# Shaping a nanobody around a tyrosine of a CdiI immunity protein

A tyrosine on a surface loop is the centrepiece of this site on the target, a CdiI immunity protein domain-containing protein from Bacillales. The binder is a 119-residue nanobody. All structures and binding outcomes here are computed, not measured.

Target sequence: MYNSYDYLEELEDFLGGTFHQDIGSPEQALNEFINEVSKECLLSTIKDCEKFLNSNLTKQEKESFIQNNAEVYFPAIELTPLQWLNKLVQQMKEAVKTK

Starting nanobody: QVQLQESGGGLVQAGGSLRLSCAASGTTISTDNMGWYRQAPGKQREWVAGITSSGTTSYADFVKGRFTISRDNAKNTVFLQMNSLKPEDTAVYYCNRIKGYTKSAEDPWGKGTQVTVSS

The two are predicted to dock like this:
Amino acid sequence: MYNSYDYLEELEDFLGGTFHQDIGSPEQALNEFINEVSKECLLSTIKDCEKFLNSNLTKQEKESFIQNNAEVYFPAIELTPLQWLNKLVQQMKEAVKTK
Amino acid sequence: QVQLQESGGGLVQAGGSLRLSCAASGTTISTDNMGWYRQAPGKQREWVAGITSSGTTSYADFVKGRFTISRDNAKNTVFLQMNSLKPEDTAVYYCNRIKGYTKSAEDPWGKGTQVTVSS
């Protein structure tokens, strides 16, 4: 049974598990995730990301959540945490088309 | 080989200020992204602040506008101005080069500089 807060726990697991301190780059880490998981898992991850992005959390709350859960150094990739997560969703949506 | 030496720590009352310095030798750090980290007793070391080679800064949420990272490339030095200090800021503070696209540190850790904030 899915409720409105379970997606945050799933999103924490996605961000922390995929974008950890030992990755080579965020792009490489995302590609590895996409290749390793089922299409159903990828679709579920996209859904959780979109629910988060469309939530009524403030911009500051969303940015803090992303920064606290992903080990990405955002100035090095020249994106804000929100810009980055939106980019991830678009990349995953494109990838699901050919999975 | 880069050698990083932290200084400027000490004992300060809550609400007070300290300015930490990170002097680099053995190589020029002007093209590196630099960071400050801290470790309180019994806790894992955590990233505090970062500054890119171009001067873009970022901070951990707990900083809440109280700290400012800066660099002086002519002196091969990075600074952390710490204002409005709280007892929970008590830790050993370390500087390091930020490795790649993560908050991970690149070099072996130095001795750090102790910051102790009394209530």
């Amino acid at each position: 049974m899915y409720n409105s807060y379970d997606y945050l726990e799933e999103l924490e697991d996605f961000l922390g598990g995929t974008f950890h301190q030992d990755i080579g780059s965020p792009e490489q880490a995302l590609n590895e995730f996409i290749n390793e998981v089922s299409k159903e898992c990828l679709l579920s991850t996209i859904k959780d990301c979109e629910k988060f992005l469309n939530s009524n959390l403030t911009k500051q709350e969303k940015e803090s959540f992303i920064q606290n859960n992903a080990e990405v150094y955002f100035p090095a990739i020249e994106l804000t945490p929100l810009q980055w997560l939106n980019k991830l969703v678009q990349q995953m949506k494109e990838a699901v088309k050919t999975k | 080989q880069v050698q990083l030496q932290e200084s400027g720590g000490g004992l300060v009352q809550a609400g007070g200020s300290l300015r930490l310095s990170c002097a680099a030798s053995g190589t020029t750090i002007s093209t590196d992204n630099m960071g400050w980290y801290r470790q309180a007793p019994g806790k894992q070391r955590e990233w505090v602040a970062g500054i890119t080679s171009s001067g873009t800064t970022s901070y951990a949420d707990f900083v809440k506008g109280r700290f400012t990272i800066s660099r002086d490339n002519a002196k091969n030095t990075v600074f952390l101005q710490m204002n409005s200090l709280k007892p929970e800021d008590t830790a050993v503070y370390y500087c390091n080069r930020i490795k790649g696209y993560t908050k991970s540190a690149e070099d072996p850790w130095g001795k750090g500089t102790q910051v102790t904030v009394s209530s």

Numbering is sequential along each chain and follows no antibody scheme. The target tyrosine, Y73, meets the nanobody's framework and its three binding loops, CDR1 to CDR3. Each candidate mutates the parent sequence, meaning the best nanobody so far, and is compared with it.

## CDR3 and the surroundings of target Y73

Binder G50 in CDR2 grazes target Y73, while Y101 in CDR3 bonds to that tyrosine's backbone and rests on target S25, P26, A76 and I77. Do G50->I and Y101->F give the target a stronger partner?

Result: No, a far weaker one is predicted, with no reliable pose. Isoleucine may crowd the tyrosine, but the two mutations cannot be separated.

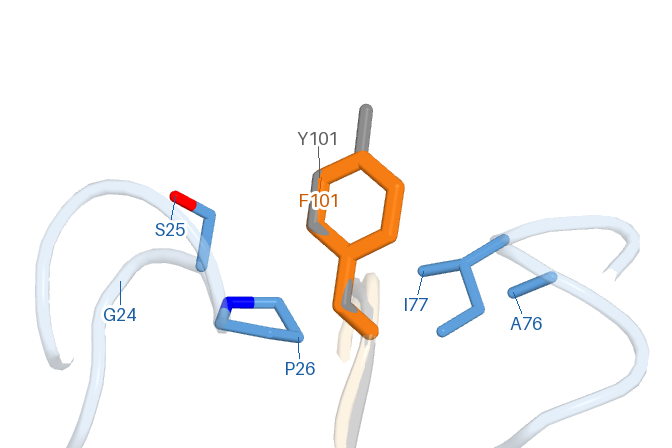
Y101->F beside target S25, P26, A76 and I77, with the old side chain gray, the new one orange and the target blue. Dashes in these pictures mark polar contacts in a single prediction; only those that persist from model to model count as bonds in the text.

Binder K103 lies against target Y73 and hydrogen-bonds to the backbone of target Q67 and E71. With K103->S, does the binder become less sticky?

Result: Yes, it is predicted to be far less sticky. No convincing complex forms, probably because serine is too short to lie along the ring and reach Q67.

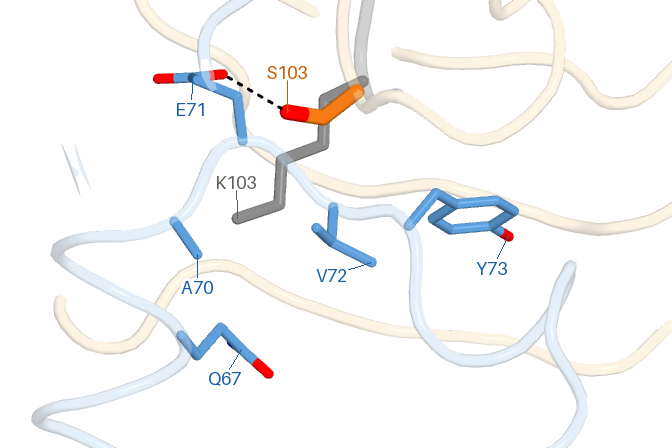
K103->S near target Q67, E71 and Y73.

Binder T102 leans on target I23. Is the interaction likely to be reinforced by T102->A?

Result: No, it is predicted to be badly undermined, and the pose becomes uncertain. Alanine presumably offers too little surface to cover I23.

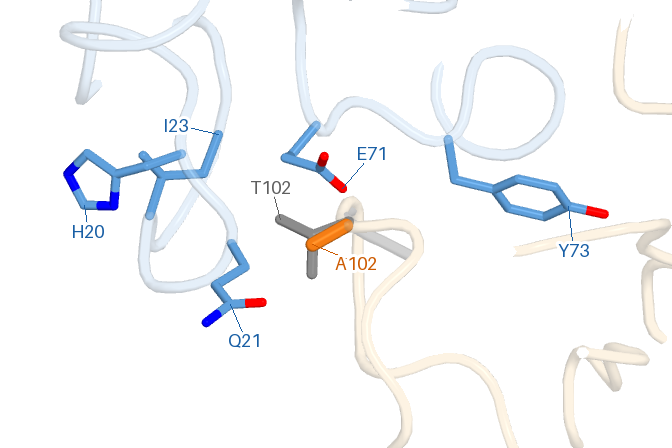
T102->A near target Q21, I23 and E71.

At the same contact with target I23, does T102->I improve binding, or is it a liability?

Result: It improves predicted binding and enters the parent sequence. I102 touches target I23 and E71, binder K103 gains target V72, and binder Y101 loses target S25. Isoleucine keeps threonine's branched shape and adds nonpolar surface, which likely suits its hydrophobic neighbour.

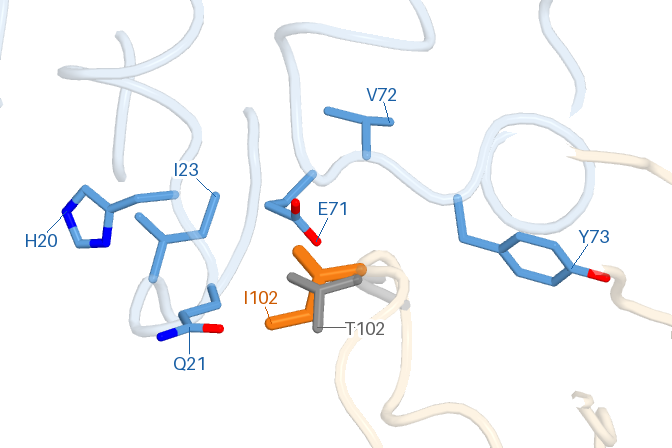
T102->I near target I23, E71 and V72.

## The flanks at target P75 and I23

Binder T56 in CDR2 sits against target P75, and S104 in CDR3 hydrogen-bonds to the backbone of target Q21. What is the expected effect of T56->V with S104->A?

Result: They are expected to enhance binding, and both are carried forward. V56 stays on P75, A104 only brushes Q21, and binder I102 now rests on Q21. Valine may suit the nonpolar proline ring, though either mutation could supply the gain.

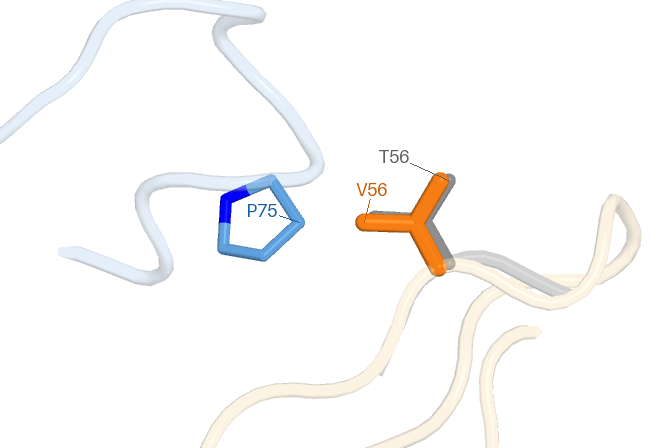
T56->V beside target P75.

Binder G50 skims target Y73, and S58 contacts target P75. Do G50->S and S58->I make a stronger partner than the parent sequence?

Result: No, the predicted partner is much weaker and has no dependable placement. Added bulk at either position could keep CDR2 from settling.

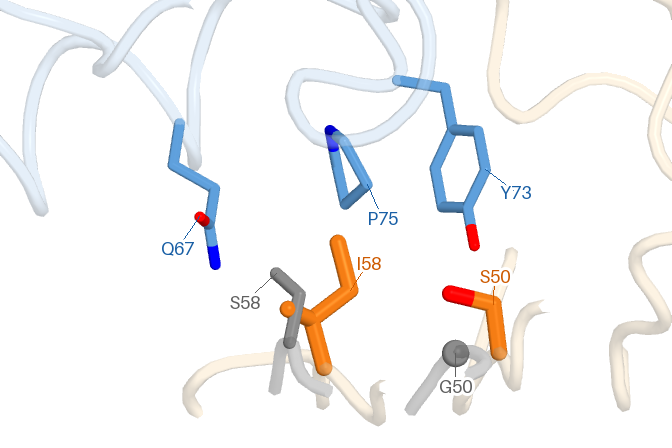
S58->I and G50->S near target Q67, Y73 and P75.

Binder I102 covers target Q21 and I23, while K103 runs along target E71, V72 and Y73 and bonds to backbone there and at Q67. With I102->T and K103->R, does the binder become less sticky?

Result: Yes, less sticky in the prediction. Arginine adds a salt bridge to target E71 and bonds to the backbone of target A70 and V72, while threonine keeps only I23. Undoing the earlier gain at 102 may outweigh those polar contacts, so arginine's own effect is unknown.

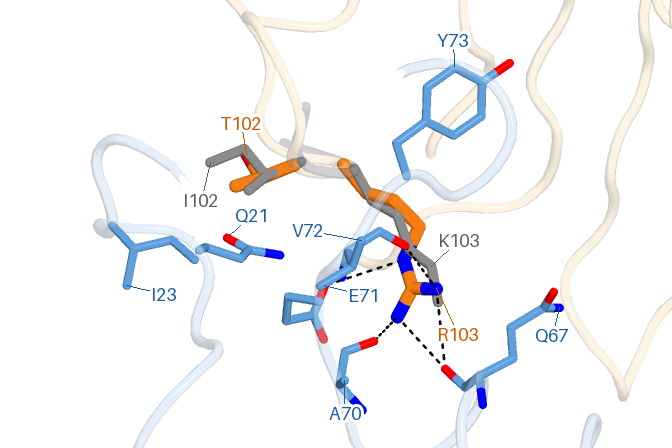
K103->R and I102->T near target I23, Q67, A70, E71 and V72.

Binder T52 presses on target Y73, and I102 on target Q21 and I23. Are T52->D and I102->T likely to reinforce the interaction?

Result: No, the modelled interaction is severely undermined and lacks a clear pose. A charge beside the aromatic ring may compound the loss of isoleucine.

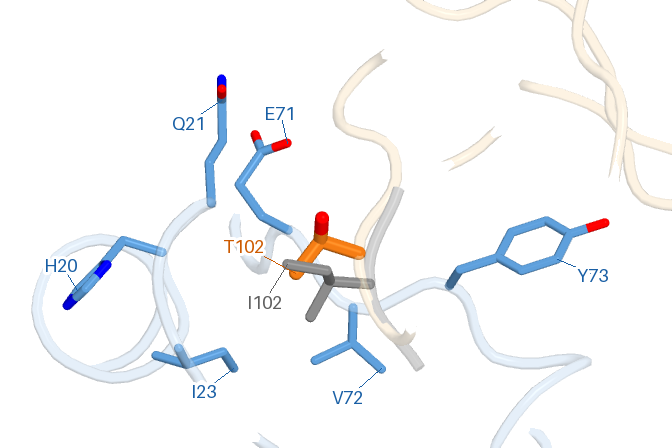
I102->T near target Q21, I23 and E71.

Does I102->R, replacing the binder's contact with target Q21 and I23, improve binding or act as a liability?

Result: It is a major predicted liability, leaving no trustworthy complex. Since alanine also fares poorly and isoleucine beats threonine, this spot seems to want a branched, nonpolar side chain.

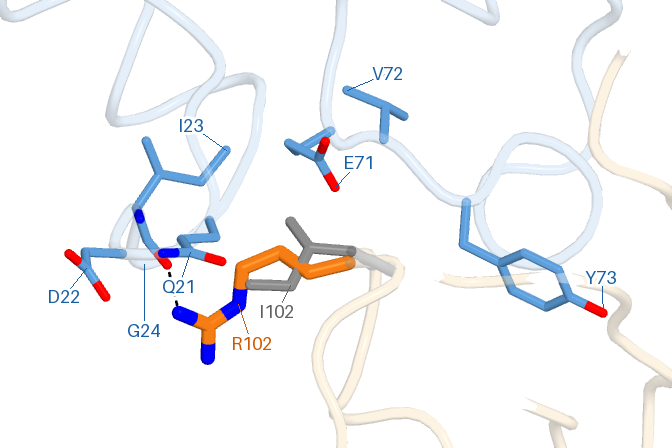
I102->R near target Q21, D22 and I23.

## The binder's cradle for target Y73

Binder G100 lightly touches target Y73 and A76, and K103 spans target Q67 and E71 to Y73. What effect should G100->A with K103->S have?

Result: They are expected to diminish binding sharply, with no settled pose. K103->S is damaging alone and could explain this, so little is learned about alanine at 100.

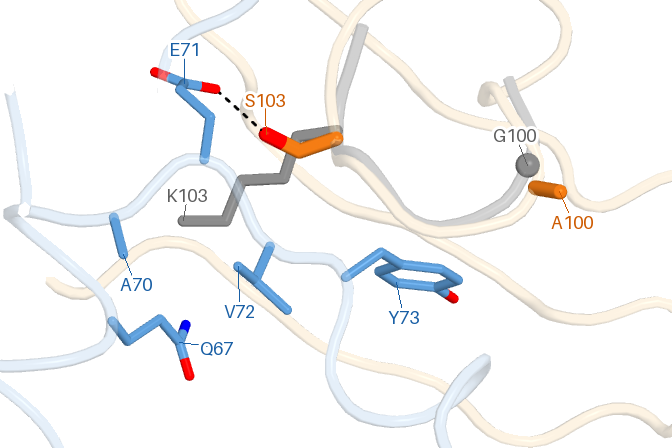
K103->S and G100->A near target Q67, E71 and Y73.

Binder G50 makes only glancing contact with target Y73. Does G50->D give the target a stronger partner?

Result: No, a far weaker one is computed, and its position is unresolved. Glycine probably leaves room for the tyrosine, where aspartate would bury both bulk and charge.

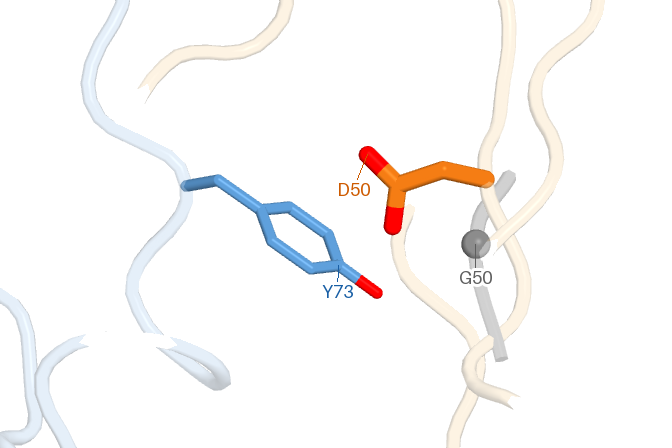
G50->D beside target Y73.

Binder G50 borders target Y73, and Y101 lies over target P26, A76 and I77. With G50->H and Y101->H, is the binder less sticky?

Result: Yes, far less by prediction, and no credible arrangement emerges. This fits a shortage of space at 50, although histidine at 101 may contribute.

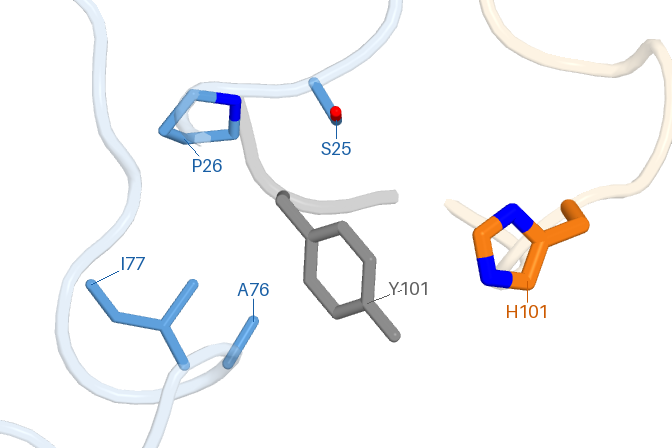
Y101->H, laid onto the earlier design's pose, near target P26, A76 and I77.

The backbone of binder I51 hydrogen-bonds to target Y73, and V56 rests on target P75. Is the interaction likely to be reinforced by I51->P and V56->S?

Result: No, it is predicted to be greatly undermined. P51 keeps the bond, but S56 leaves P75, binder N33 and T52 lose Y73, and binder Y59 loses target Q67. Binder W47 now meets P75, and binder S53 reaches target A76 and E78. The interface appears to shift at the expense of its grip on the tyrosine.

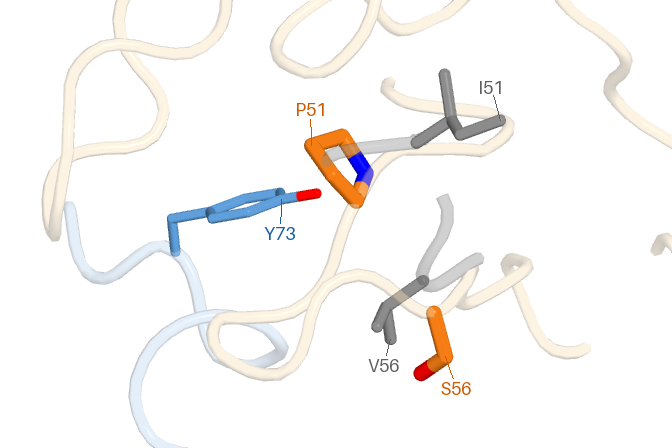
I51->P and V56->S with target Y73, the old binder laid onto the new pose.

Binder I98 flanks target Y73, and Y101 covers target P26, A76 and I77. Do I98->M and Y101->F improve binding, or are they a liability?

Result: They are a predicted liability. Both new residues keep the old contacts, and binder N33 loses Y73, yet binder G50 gains a backbone bond to Y73 and A104 engages target Q21 and E71. These mixed changes do not clearly explain the decline.

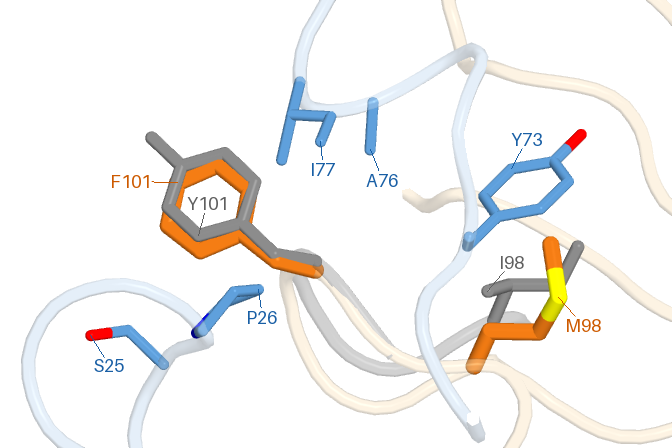
Y101->F and I98->M near target P26, Y73, A76 and I77.

Binder I102 meets target Q21 and I23, while K103 pairs its backbone with target E71 and lies along target Y73. What is the expected effect of I102->T with K103->P?

Result: Binding is expected to fall steeply, with no well-defined complex. Proline lacks both a backbone amide hydrogen and lysine's reach, which plausibly adds to the cost of losing isoleucine.

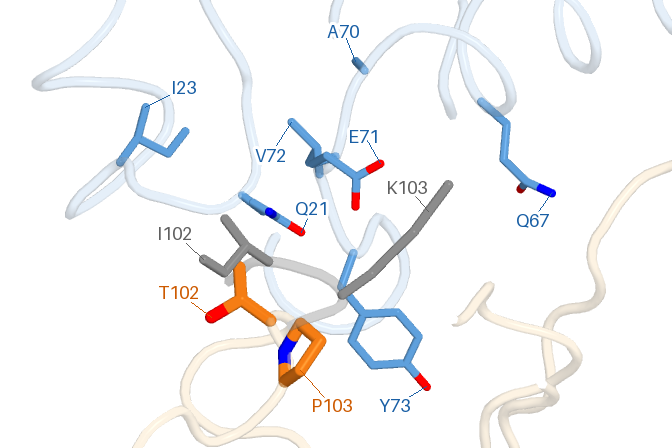
I102->T and K103->P, laid onto the earlier design's pose, near target I23, E71 and Y73.

Binder I51 holds target Y73 through a backbone hydrogen bond. Does I51->W make a stronger partner?

Result: No, a much weaker one is predicted. The bond disappears, W51 scarcely reaches Y73, and binder S58 loses target P75. The large ring may distort CDR2.

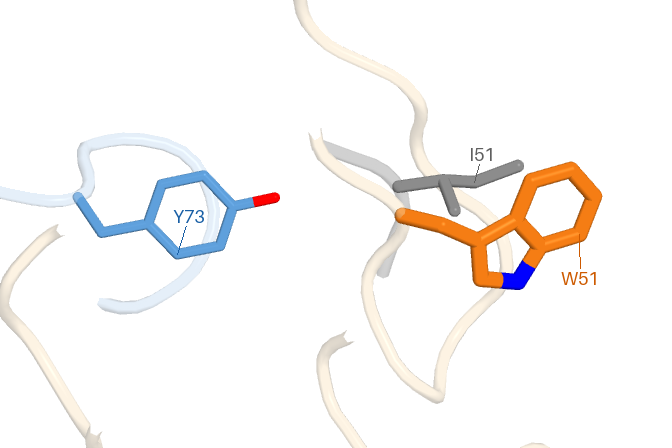
I51->W beside target Y73.

## The helical rim at target P26 and P75

Binder Y101 rests on target P26, A76 and I77, while D107 in CDR3 has no lasting target contact. With Y101->E and D107->G, does the binder become less sticky?

Result: No, it is predicted to become stickier, and both mutations join the parent sequence. E101 keeps P26, I77 and the backbone bond to target Y73 but drops A76, and binder I102 loses target Q21. The contacts do not account for the gain.

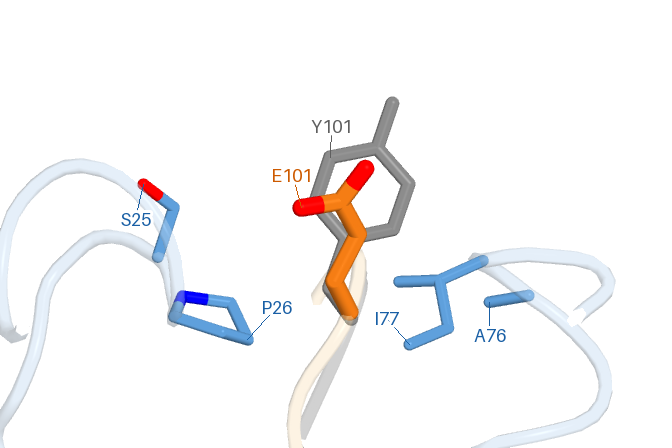
Y101->E near target S25, P26, A76 and I77.

Binder E101 touches target P26 and I77. Is the interaction likely to be reinforced by E101->Y, with G107 retained?

Result: No, it is predicted to be undermined, although tyrosine regains target A76 and binder I102 picks up target E71. This isolates a benefit from glutamate in this background. The reason is unclear, but more contact need not mean better predicted binding.

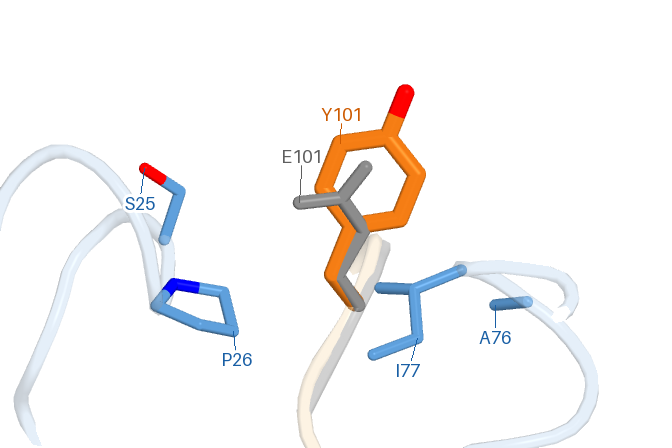
E101->Y near target S25, P26, A76 and I77.

Binder T52 bridges target Y73 and P75, and S58 also touches P75. Do T52->P and S58->A improve binding, or are they a liability?

Result: They are a large predicted liability. A58 keeps P75, but P52 hardly meets Y73, binder I51 loses its bond to Y73, and binder V56 leaves P75. Proline may reshape the loop, though it is not tested alone.

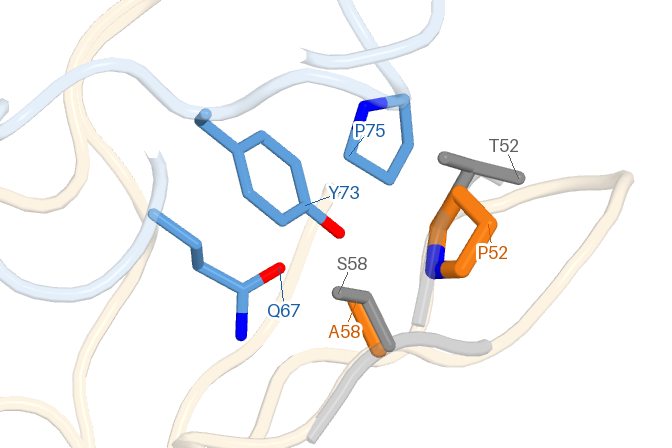
S58->A and T52->P near target Q67, Y73 and P75.

## The whole interface

The best design carries T56->V, Y101->E, T102->I, S104->A and D107->G. Its predicted binding is far better than the starting nanobody's, and its interface is modelled with confidence.

Final nanobody: QVQLQESGGGLVQAGGSLRLSCAASGTTISTDNMGWYRQAPGKQREWVAGITSSGVTSYADFVKGRFTISRDNAKNTVFLQMNSLKPEDTAVYYCNRIKGEIKAAEGPWGKGTQVTVSS

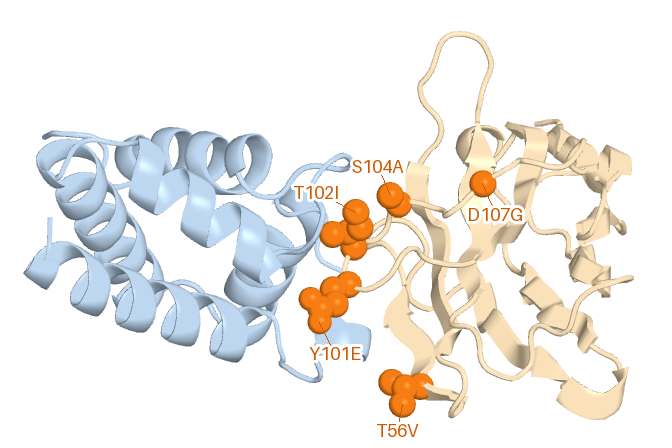
The final complex, with the target pale blue, the binder pale orange and side chains that differ from the start as orange spheres.

The predictions favor a binder that encloses target Y73 with N33, W47, T52, I98 and K103, and secures it through the backbones of I51 and E101. Binder Y59 and D61 add hydrogen bonds to target Q67 and S64, respectively.

In CDR3, they favor branched, nonpolar isoleucine at 102 against target I23, a long lysine at 103 reaching the target backbone, and glutamate over tyrosine at 101. In CDR2, they favor glycine at 50, with the compact T52, V56 and S58 around target P75. Binder V56, A104 and G107 are supported only as members of paired mutations.

The predictions argue against a tiny residue or arginine at 102, serine at 103, aspartate at 50 and tryptophan at 51. Other side chains at 50, aspartate at 52, and proline at 51, 52 or 103 also look risky, although each appears only alongside another mutation.